# Reshaping a minibinder for a bacterial UTRA domain

Our target is a UTRA domain-containing protein from bacteria.

Target sequence: MHKIDPNRTDLIEEFDAKPDGPHSHELALALNRLRIGPLKERFIVVCTKPRREWAVARMPLERGQPLDFIEGAVFDNADDASRKVFRLRWHAVTGQEVA

Starting minibinder: MTAKEIARKYFKKLLEAIKNDDDEKVEELYNKLISEIFIYSQEKGDYKALRIVELGLDYALYQAYKKGMTDESKEKAVKVFKEIIKKVN

This is the structural model for those sequences.
Amino acid sequence: MHKIDPNRTDLIEEFDAKPDGPHSHELALALNRLRIGPLKERFIVVCTKPRREWAVARMPLERGQPLDFIEGAVFDNADDASRKVFRLRWHAVTGQEVA
Amino acid sequence: MTAKEIARKYFKKLLEAIKNDDDEKVEELYNKLISEIFIYSQEKGDYKALRIVELGLDYALYQAYKKGMTDESKEKAVKVFKEIIKKVN
Repeated sequence: MHKIDPNRTDLIEEFDAKPDGPHSHELALALNRLRIGPLKERFIVVCTKPRREWAVARMPLERGQPLDFIEGAVFDNADDASRKVFRLRWHAVTGQEVA
Repeated sequence: MTAKEIARKYFKKLLEAIKNDDDEKVEELYNKLISEIFIYSQEKGDYKALRIVELGLDYALYQAYKKGMTDESKEKAVKVFKEIIKKVN
């Protein structure tokens, strides 16, 4: 399993520049590591208004509870929602918060 | 094996797991599908199919879970997943 070095904030910059890629090998490995994991508390992108609004939510800790929408994480494009999800996943895995 | 064929391989099992409220199986299948498409993408040097599958699966999970896994929300998730398969090359 690939381990993420919290000091590699340059990977965050690369993702921000090209969320759809093409991605470097190291960013691709990091992204895959951030995608793999438990369903509980997984961060997801939700299109709340077709073509106009994307929000970030967290899967509930307990089954049957509603999604936990992240306050302030509402965007007018899917790329910015993906950038936010990347940061939330990075923080969850490394403990490091990034702007 | 193409990204579409990989997604189809997992489709019926994911659908069944969602309908059966089997969260452990949904998690297992989600991670396996993502991992297999990652390997495909790495071999092709192209990660667009992986991005499509990830975003589509997240939206399917949203549909399934938004109101506590009702029959209606599960059927909506099924429809989303079918559309994901059509969009993957």

The structures we discuss are computed, not measured, so take every effect on binding as a prediction too.

## Round 1: F38N+K48H+R51Y

We begin with three replacements. The binder's Phe38, on helix 2, rests against target Ala28, Leu29 and Asn32. On binder helix 3, Lys48 grazes target Asp20, while Arg51 forms salt bridges with target Asp20 and Asp79 and a hydrogen bond with Ser82.

My guess from the modeling is that this set greatly weakens binding. No reliable bound arrangement emerges. I suspect the loss of a positive charge between two aspartates, but we cannot separate the replacements. The starting design remains our reference, the best design so far.

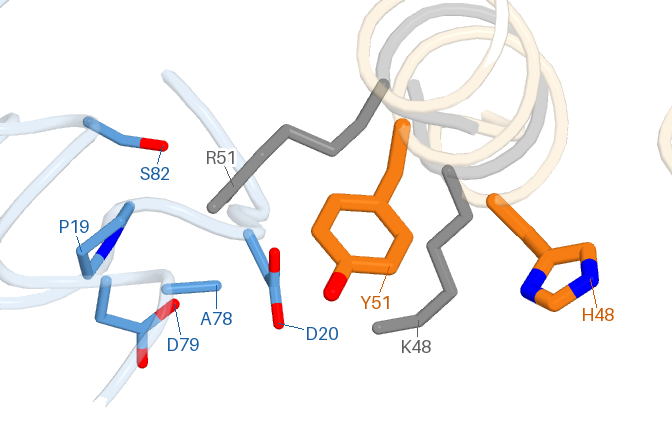
R51Y and K48H laid onto the earlier pose near target Asp20, Asp79 and Ser82, with old side chains gray, new ones orange and target residues blue. Throughout, dashed lines are the polar contacts of just the one model drawn; some don't hold up in repeat predictions, and the text doesn't count them.

## Round 2: E54D

Binder Glu54, on helix 3, forms salt bridges with target Arg35 and Arg89. Aspartate offers the same charge on a side chain one carbon shorter.

So here's the deal with E54D: it is predicted to bind worse. Both bridges survive, but binder Glu27, Asn31 and Gln42 lose hydrogen bonds to target Leu39, Gly37 and His25, respectively. Perhaps, in this design, reaching both arginines with a shorter acid pulls helix 2 out of position.

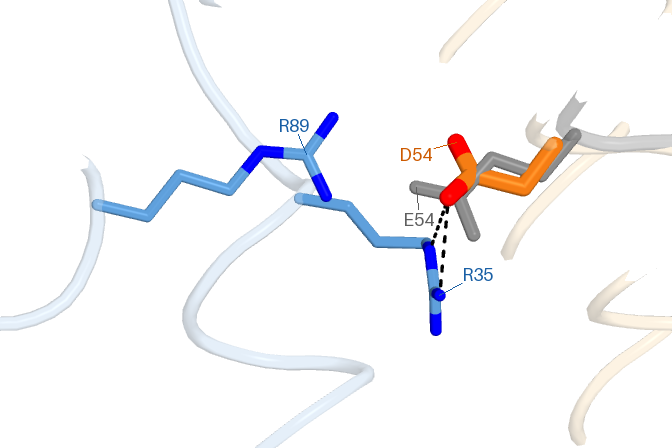
E54D beside target Arg35 and Arg89.

## Round 3: F38W+L50F+D58A

Here we enlarge binder Phe38, which lies against the target helix around Leu29, and Leu50, which meets target Arg35. We also trim binder Asp58, which touches target Ile44 and pairs with Arg89.

The modeled complex suggests that this combination, versus the reference, loosens binding severely. The binder's placement is too uncertain to read contacts from. Crowding by larger rings and removal of a salt bridge are both plausible causes.

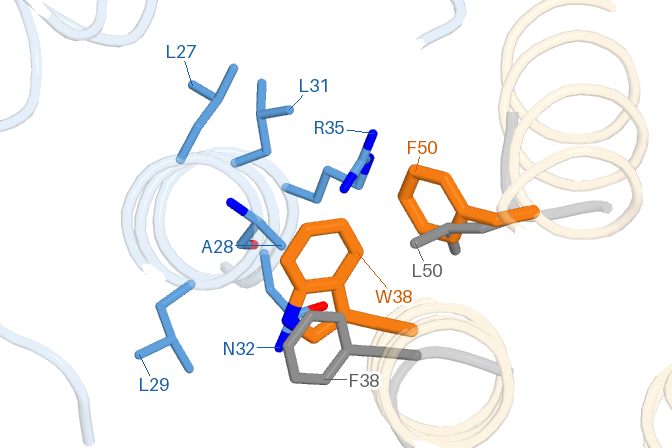
F38W and L50F laid onto the earlier pose near target Ala28, Leu29, Asn32 and Arg35.

## Round 4: D21L+N31T

Asp21, in a binder loop, pairs with target Arg63. Binder Asn31 touches target Ile36 and hydrogen bonds to Arg42 and the Gly37 backbone.

Modeling suggests that, with D21L+N31T, the binder loses affinity. Leu21 still meets target Arg63, with a backbone hydrogen bond in place of the salt bridge. Thr31 retains only the Ile36 contact, and binder Asp58 loses its bridge to target Arg89. Staying in contact apparently does not make up for the missing polar partnerships.

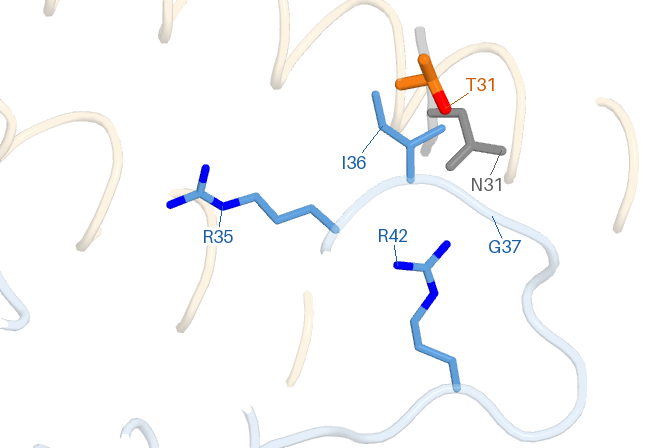
N31T among target Arg35, Ile36, Gly37 and Arg42.

## Round 5: D21V+D23E

Now binder Asp21, the partner of target Arg63, becomes valine. Nearby Asp23, which only brushes target Leu39 and Arg63, lengthens to glutamate.

The predicted affinity of this variant, set against the reference, comes out far behind. There is no dependable complex to inspect. Both variants lacking Asp21 fare poorly, which hints that Arg63 favors an acid there, although neither changes that position alone.

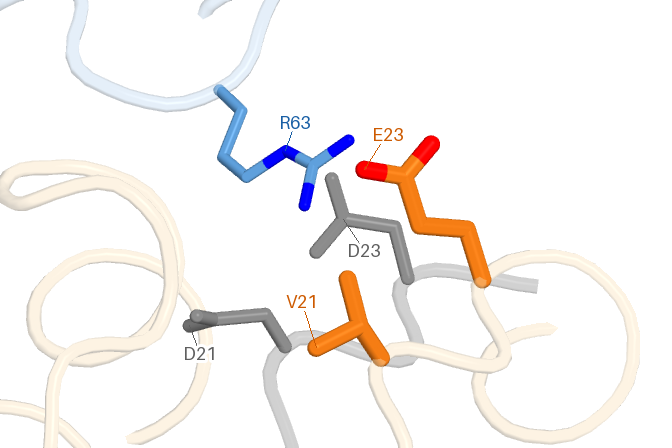
D21V and D23E beside target Arg63.

## Round 6: E27V+F38Y+D58V

Binder Glu27 lies against target Pro38 and Leu39 and hydrogen bonds to the Leu39 backbone. It becomes valine, as does Asp58, the partner of target Arg89. Binder Phe38, beside target Asn32, gains a hydroxyl.

It would seem that these replacements leave predicted affinity much lower. The model cannot place the binder convincingly. Valine can reproduce neither acid's polar bonds, so two anchors may be going at once.

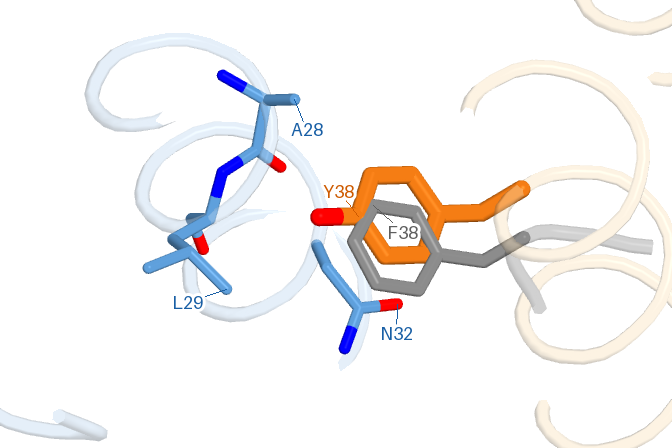
F38Y near target Ala28, Leu29 and Asn32.

## Round 7: Q42K+D58R+K66R

Binder Gln42 hydrogen bonds to target His25, Asp58 pairs with target Arg89, and Lys66 skims target Leu67. All three positions receive basic side chains.

My guess, going by the prediction, is that this weakens binding drastically. We get no trustworthy arrangement. The charge reversal at 58 is a natural suspect, since it would put an arginine near target Arg42 and Arg89, but its companions could contribute.

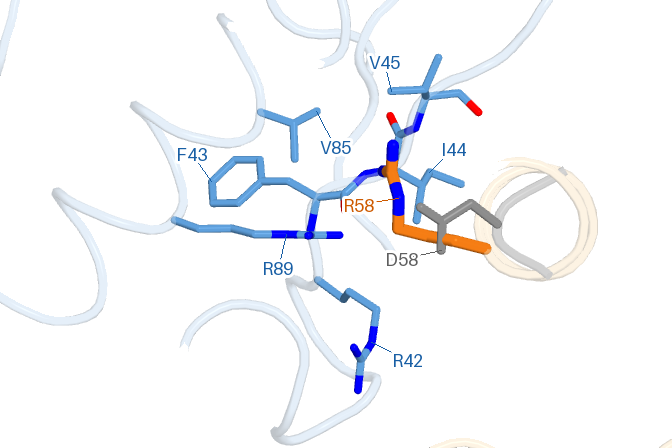
D58R laid onto the earlier pose near target Arg42, Ile44, Val45 and Arg89.

## Round 8: E27K

This time we change only binder Glu27, the acid that sits against target Pro38 and bonds to the Leu39 backbone.

Here's the deal with E27K: we expect it to bind far worse. The computed complex no longer settles into a credible arrangement. A carboxylate can accept a hydrogen bond from a backbone NH and lysine's side chain cannot, which likely matters at this loop.

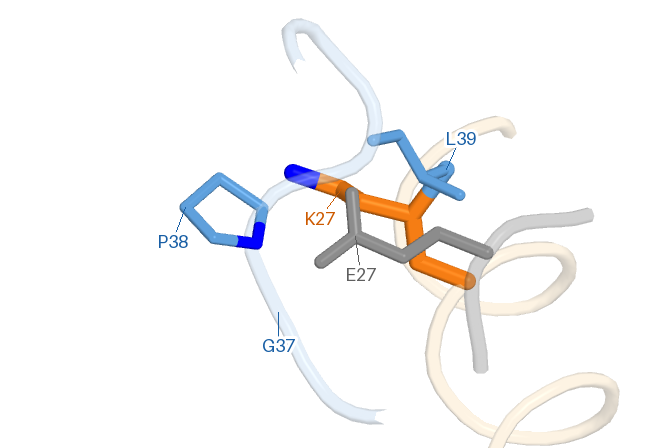
E27K beside target Gly37, Pro38 and Leu39.

## Round 9: Y47W+K67I

Tyr47, on binder helix 3, rests on target Ala28. Lys67, in a binder loop, has no lasting contact with the target.

The modeled complex suggests that Y47W+K67I tightens binding relative to the reference. Trp47 keeps Ala28 and also reaches target Pro22, while Ile67 has no steady partner. The broader ring plausibly covers more nonpolar surface, though we cannot assign it the credit alone. Both replacements enter the new reference.

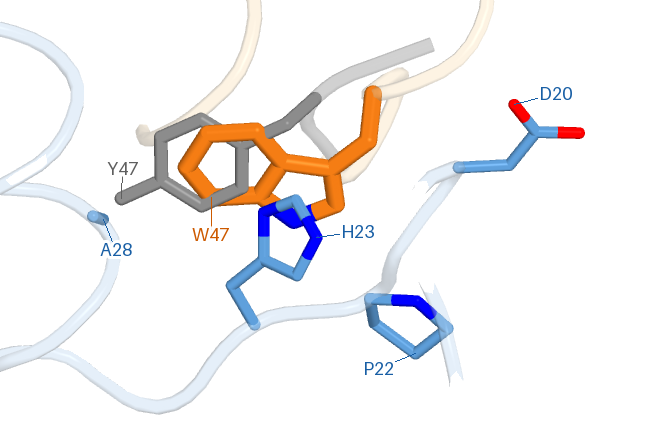
Y47W among target Asp20, Pro22, His23 and Ala28.

## Round 10: R51S

In this reference, binder Arg51 still bridges target Asp20 and Asp79 and hydrogen bonds to Ser82. We shorten it to serine.

Modeling suggests that the binder loses a great deal of affinity upon R51S. Ser51 makes no sustained contact, and binder Leu61 comes away from target Leu39. Because this replacement stands alone, it is good evidence that the acidic patch needs arginine's reach, its charge, or both.

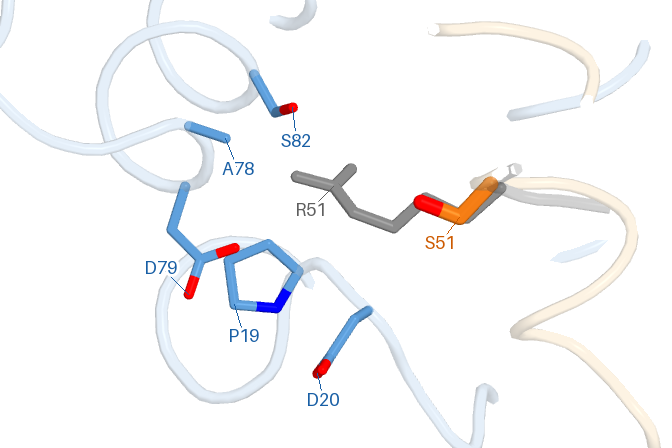
R51S near target Asp20, Asp79 and Ser82.

## Round 11: E27V+E54A+Y59W

Binder Glu27 holds the target's Leu39 backbone, and Glu54 now pairs with target Arg35, Arg42 and Arg89. Binder Tyr59 lies on the target strand at Val46 and Cys47.

Set against the reference, this variant's computed affinity comes out a long way behind. Its position on the target is unresolved. Removing two well-connected acids could explain that, so we learn little about the tryptophan.

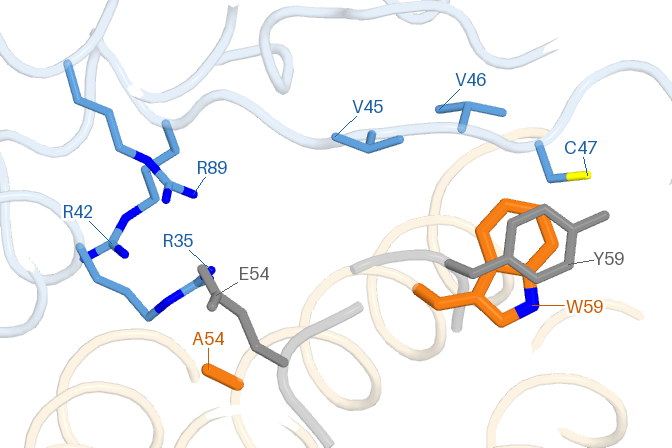
E54A and Y59W with target Arg35, Arg42, Val46, Cys47 and Arg89.

## Round 12: E27V

Now take E27V by itself, at the binder position facing target Pro38 and Leu39.

It would seem from the model that E27V leaves affinity far lower. Again, no convincing complex forms. This replacement could by itself account for rounds 6 and 11. Since neutral valine fares as badly as lysine, I infer that losing glutamate's hold on the loop matters even without a charge reversal.

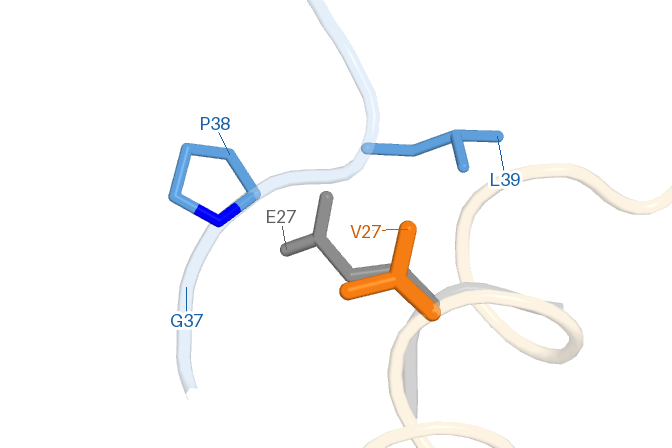
E27V beside target Gly37, Pro38 and Leu39.

## Round 13: E54V+Y59T+K66R

We replace binder Glu54 among its three target arginines, Tyr59 against target Val46 and Cys47, and Lys66 at the edge of target Leu67.

My reading of the prediction is that this trio weakens binding sharply. Val54 touches Arg35 but forms no salt bridges, Thr59 hydrogen bonds to the Cys47 backbone, and Arg66 finds no stable partner. Target Arg42 gains a hydrogen bond with binder Asn31 but loses its bridge to Asp58. Leaving the arginine cluster short of countercharge is probably costly.

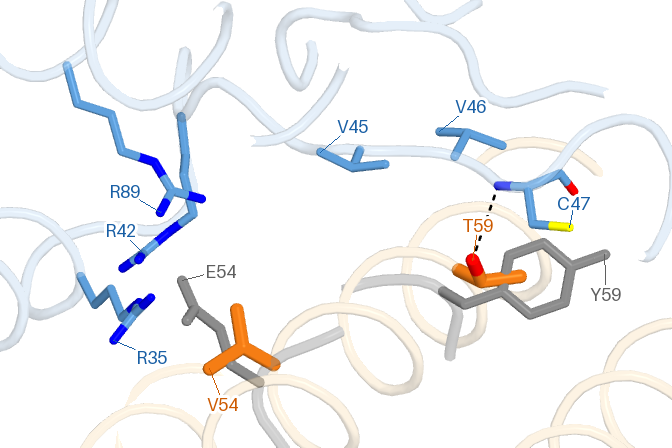
E54V and Y59T with target Arg35, Arg42, Val46, Cys47 and Arg89.

## Round 14: F38G

Binder Phe38 covers target Ala28, Leu29 and Asn32. Glycine removes the side chain altogether.

So here's the deal with F38G: it is predicted to bind better. Gly38 hardly reaches Asn32, but binder Trp47 adds contacts with target Gly21 and His23, and binder Gln42 settles on Ala28. Some contacts go, including the bridge from binder Arg51 to target Asp20. Glycine usually costs helix stability, yet removing the ring may let its neighbors fit more closely. We carry F38G into the reference.

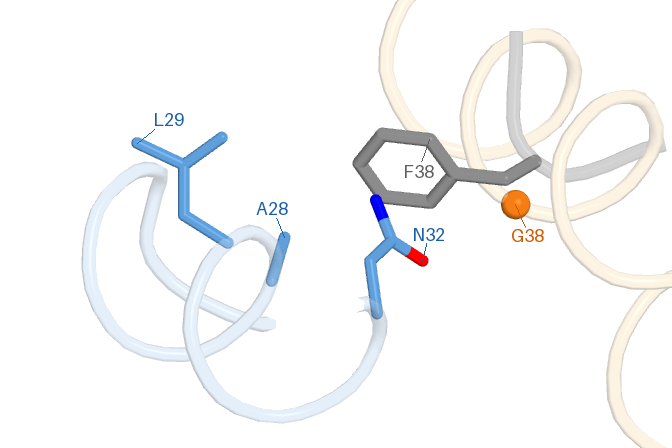
F38G near target Ala28, Leu29 and Asn32.

## Round 15: I39F+Q42E+Y59Q

Binder Ile39 just grazes target Asn32. Gln42 hydrogen bonds to target His25 and touches Ala28, while Tyr59 rests on target Cys47.

The modeled complex points to tighter binding than the reference. Phe39 stays peripheral, Glu42 keeps the hydrogen bond and also lies against His25, and Gln59 bonds to the Cys47 backbone. Those gains may outweigh two losses: binder Glu54's bridge to target Arg89 and binder Tyr62's contact with target Leu67. All three replacements go forward, their separate contributions unknown.

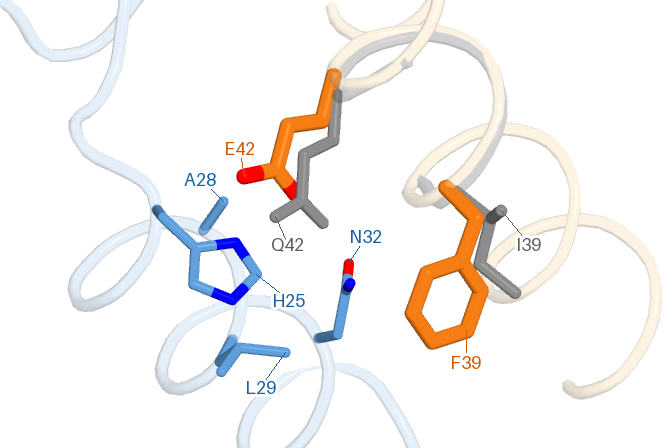
Q42E and I39F with target His25, Ala28, Leu29 and Asn32.

## Round 16: S35L+E54D+T70P

Binder Ser35 lightly touches target Ile36, Glu54 now bridges only to target Arg35, and Thr70 sits in a binder loop without a regular partner.

Modeling suggests that the binder roughly retains its affinity. Leu35 meets target Asn32, Asp54 keeps the Arg35 bridge, Pro70 stays off the interface, and binder Tyr62 regains target Leu67. The added contacts bring no clear benefit, and the reference stands.

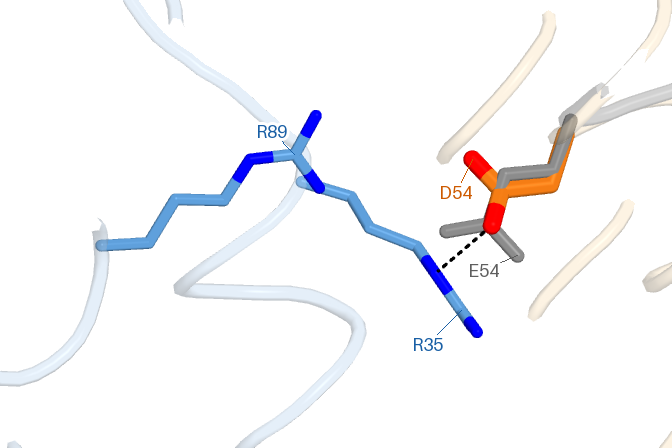
E54D near target Arg35 and Arg89.

## Round 17: E27D+D58A+Y65N

Binder Glu27 bonds to the target's Leu39 backbone. Asp58 touches target Ile44 and now bonds to the Val45 backbone, while Tyr65 leans on target Met59.

The predicted affinity of this variant comes out behind the reference. Asp27 and Ala58 still touch Leu39 and Ile44, respectively, but both backbone hydrogen bonds disappear. Binder Asn65 trades Met59 for a bond to the backbone of target Gln65. Despite some contacts gained elsewhere, the losses probably dominate, and aspartate looks too short for position 27.

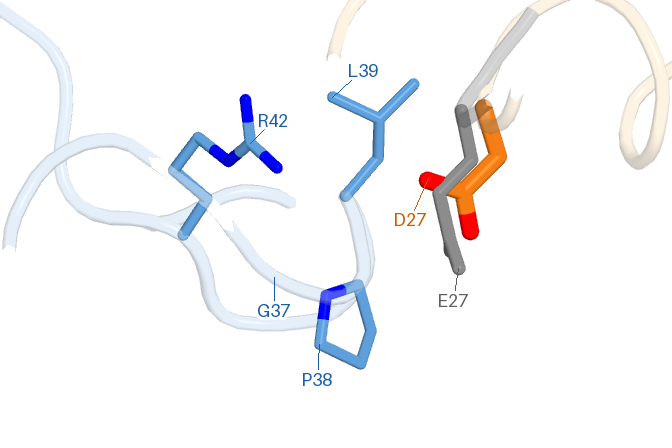
E27D with target Gly37, Pro38, Leu39 and Arg42.

## Round 18: S41A+E54D+K66S

Ser41, on binder helix 2, has no persistent target contact. Binder Glu54 pairs with target Arg35, and Lys66 brushes target Leu67.

It would seem that this set leaves predicted affinity higher, so it becomes the reference. Asp54 keeps its bridge, while Ala41 and Ser66 make no steady contacts. Binder Asp23 and Tyr62 now lie against target Arg63 and Leu67, respectively, and Glu42 leaves target Ala28. The contacts do not clearly explain the gain. Alanine may steady the helix, and the shorter acid may be tolerable once it serves only Arg35.

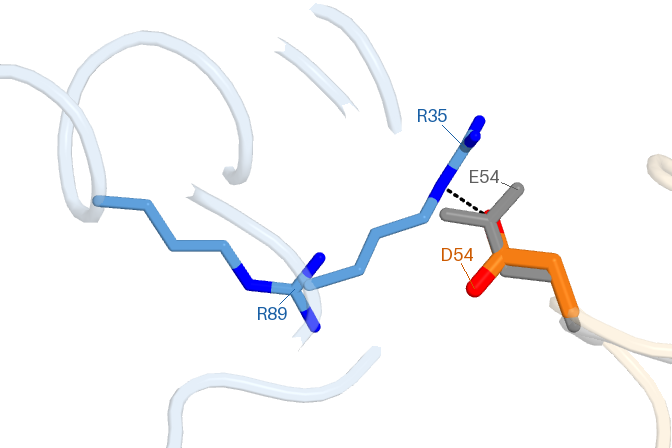
E54D alongside target Arg35 and Arg89.

## The resulting design

The best design overall carries F38G+I39F+S41A+Q42E+Y47W+E54D+Y59Q+K66S+K67I. It is predicted to bind far better than the start, with a confidently modeled interface.

Final sequence: MTAKEIARKYFKKLLEAIKNDDDEKVEELYNKLISEIGFYAEEKGDWKALRIVDLGLDQALYQAYSIGMTDESKEKAVKVFKEIIKKVN

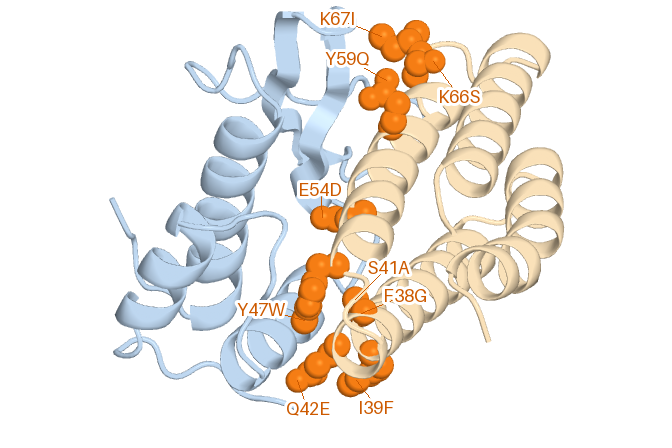
The whole final complex, with the target pale blue, the binder pale orange and side chains that differ from the start as orange spheres.

## What this target wants from a binder

The predictions most clearly favor two binder anchors: Glu27 for the target's Leu39 backbone, and Arg51 for the patch around target Asp79 and Ser82. They also favor acids at binder positions 21, 54 and 58, facing target Arg63, Arg35 and Arg89, though that evidence comes from combined replacements. Whether aspartate suits position 54 appears to depend on the surrounding design.

Near target Pro22, His25 and Ala28, the favored designs combine a broad ring at binder 47, a hydrogen-bonding glutamate at 42 and glycine at 38. Binder Asn31 and Gln59 offer amides to the target backbone. Leu55, Leu61, Tyr62 and Tyr65 cover nonpolar target residues including Leu39, Val45, Val46 and Met59, although none is tested alone.

The predictions argue against valine or lysine at 27, a small side chain at 51, and nonpolar or positive residues in place of the acids facing the target's arginines. They favor keeping those polar partners matched, then adjusting side-chain size around them.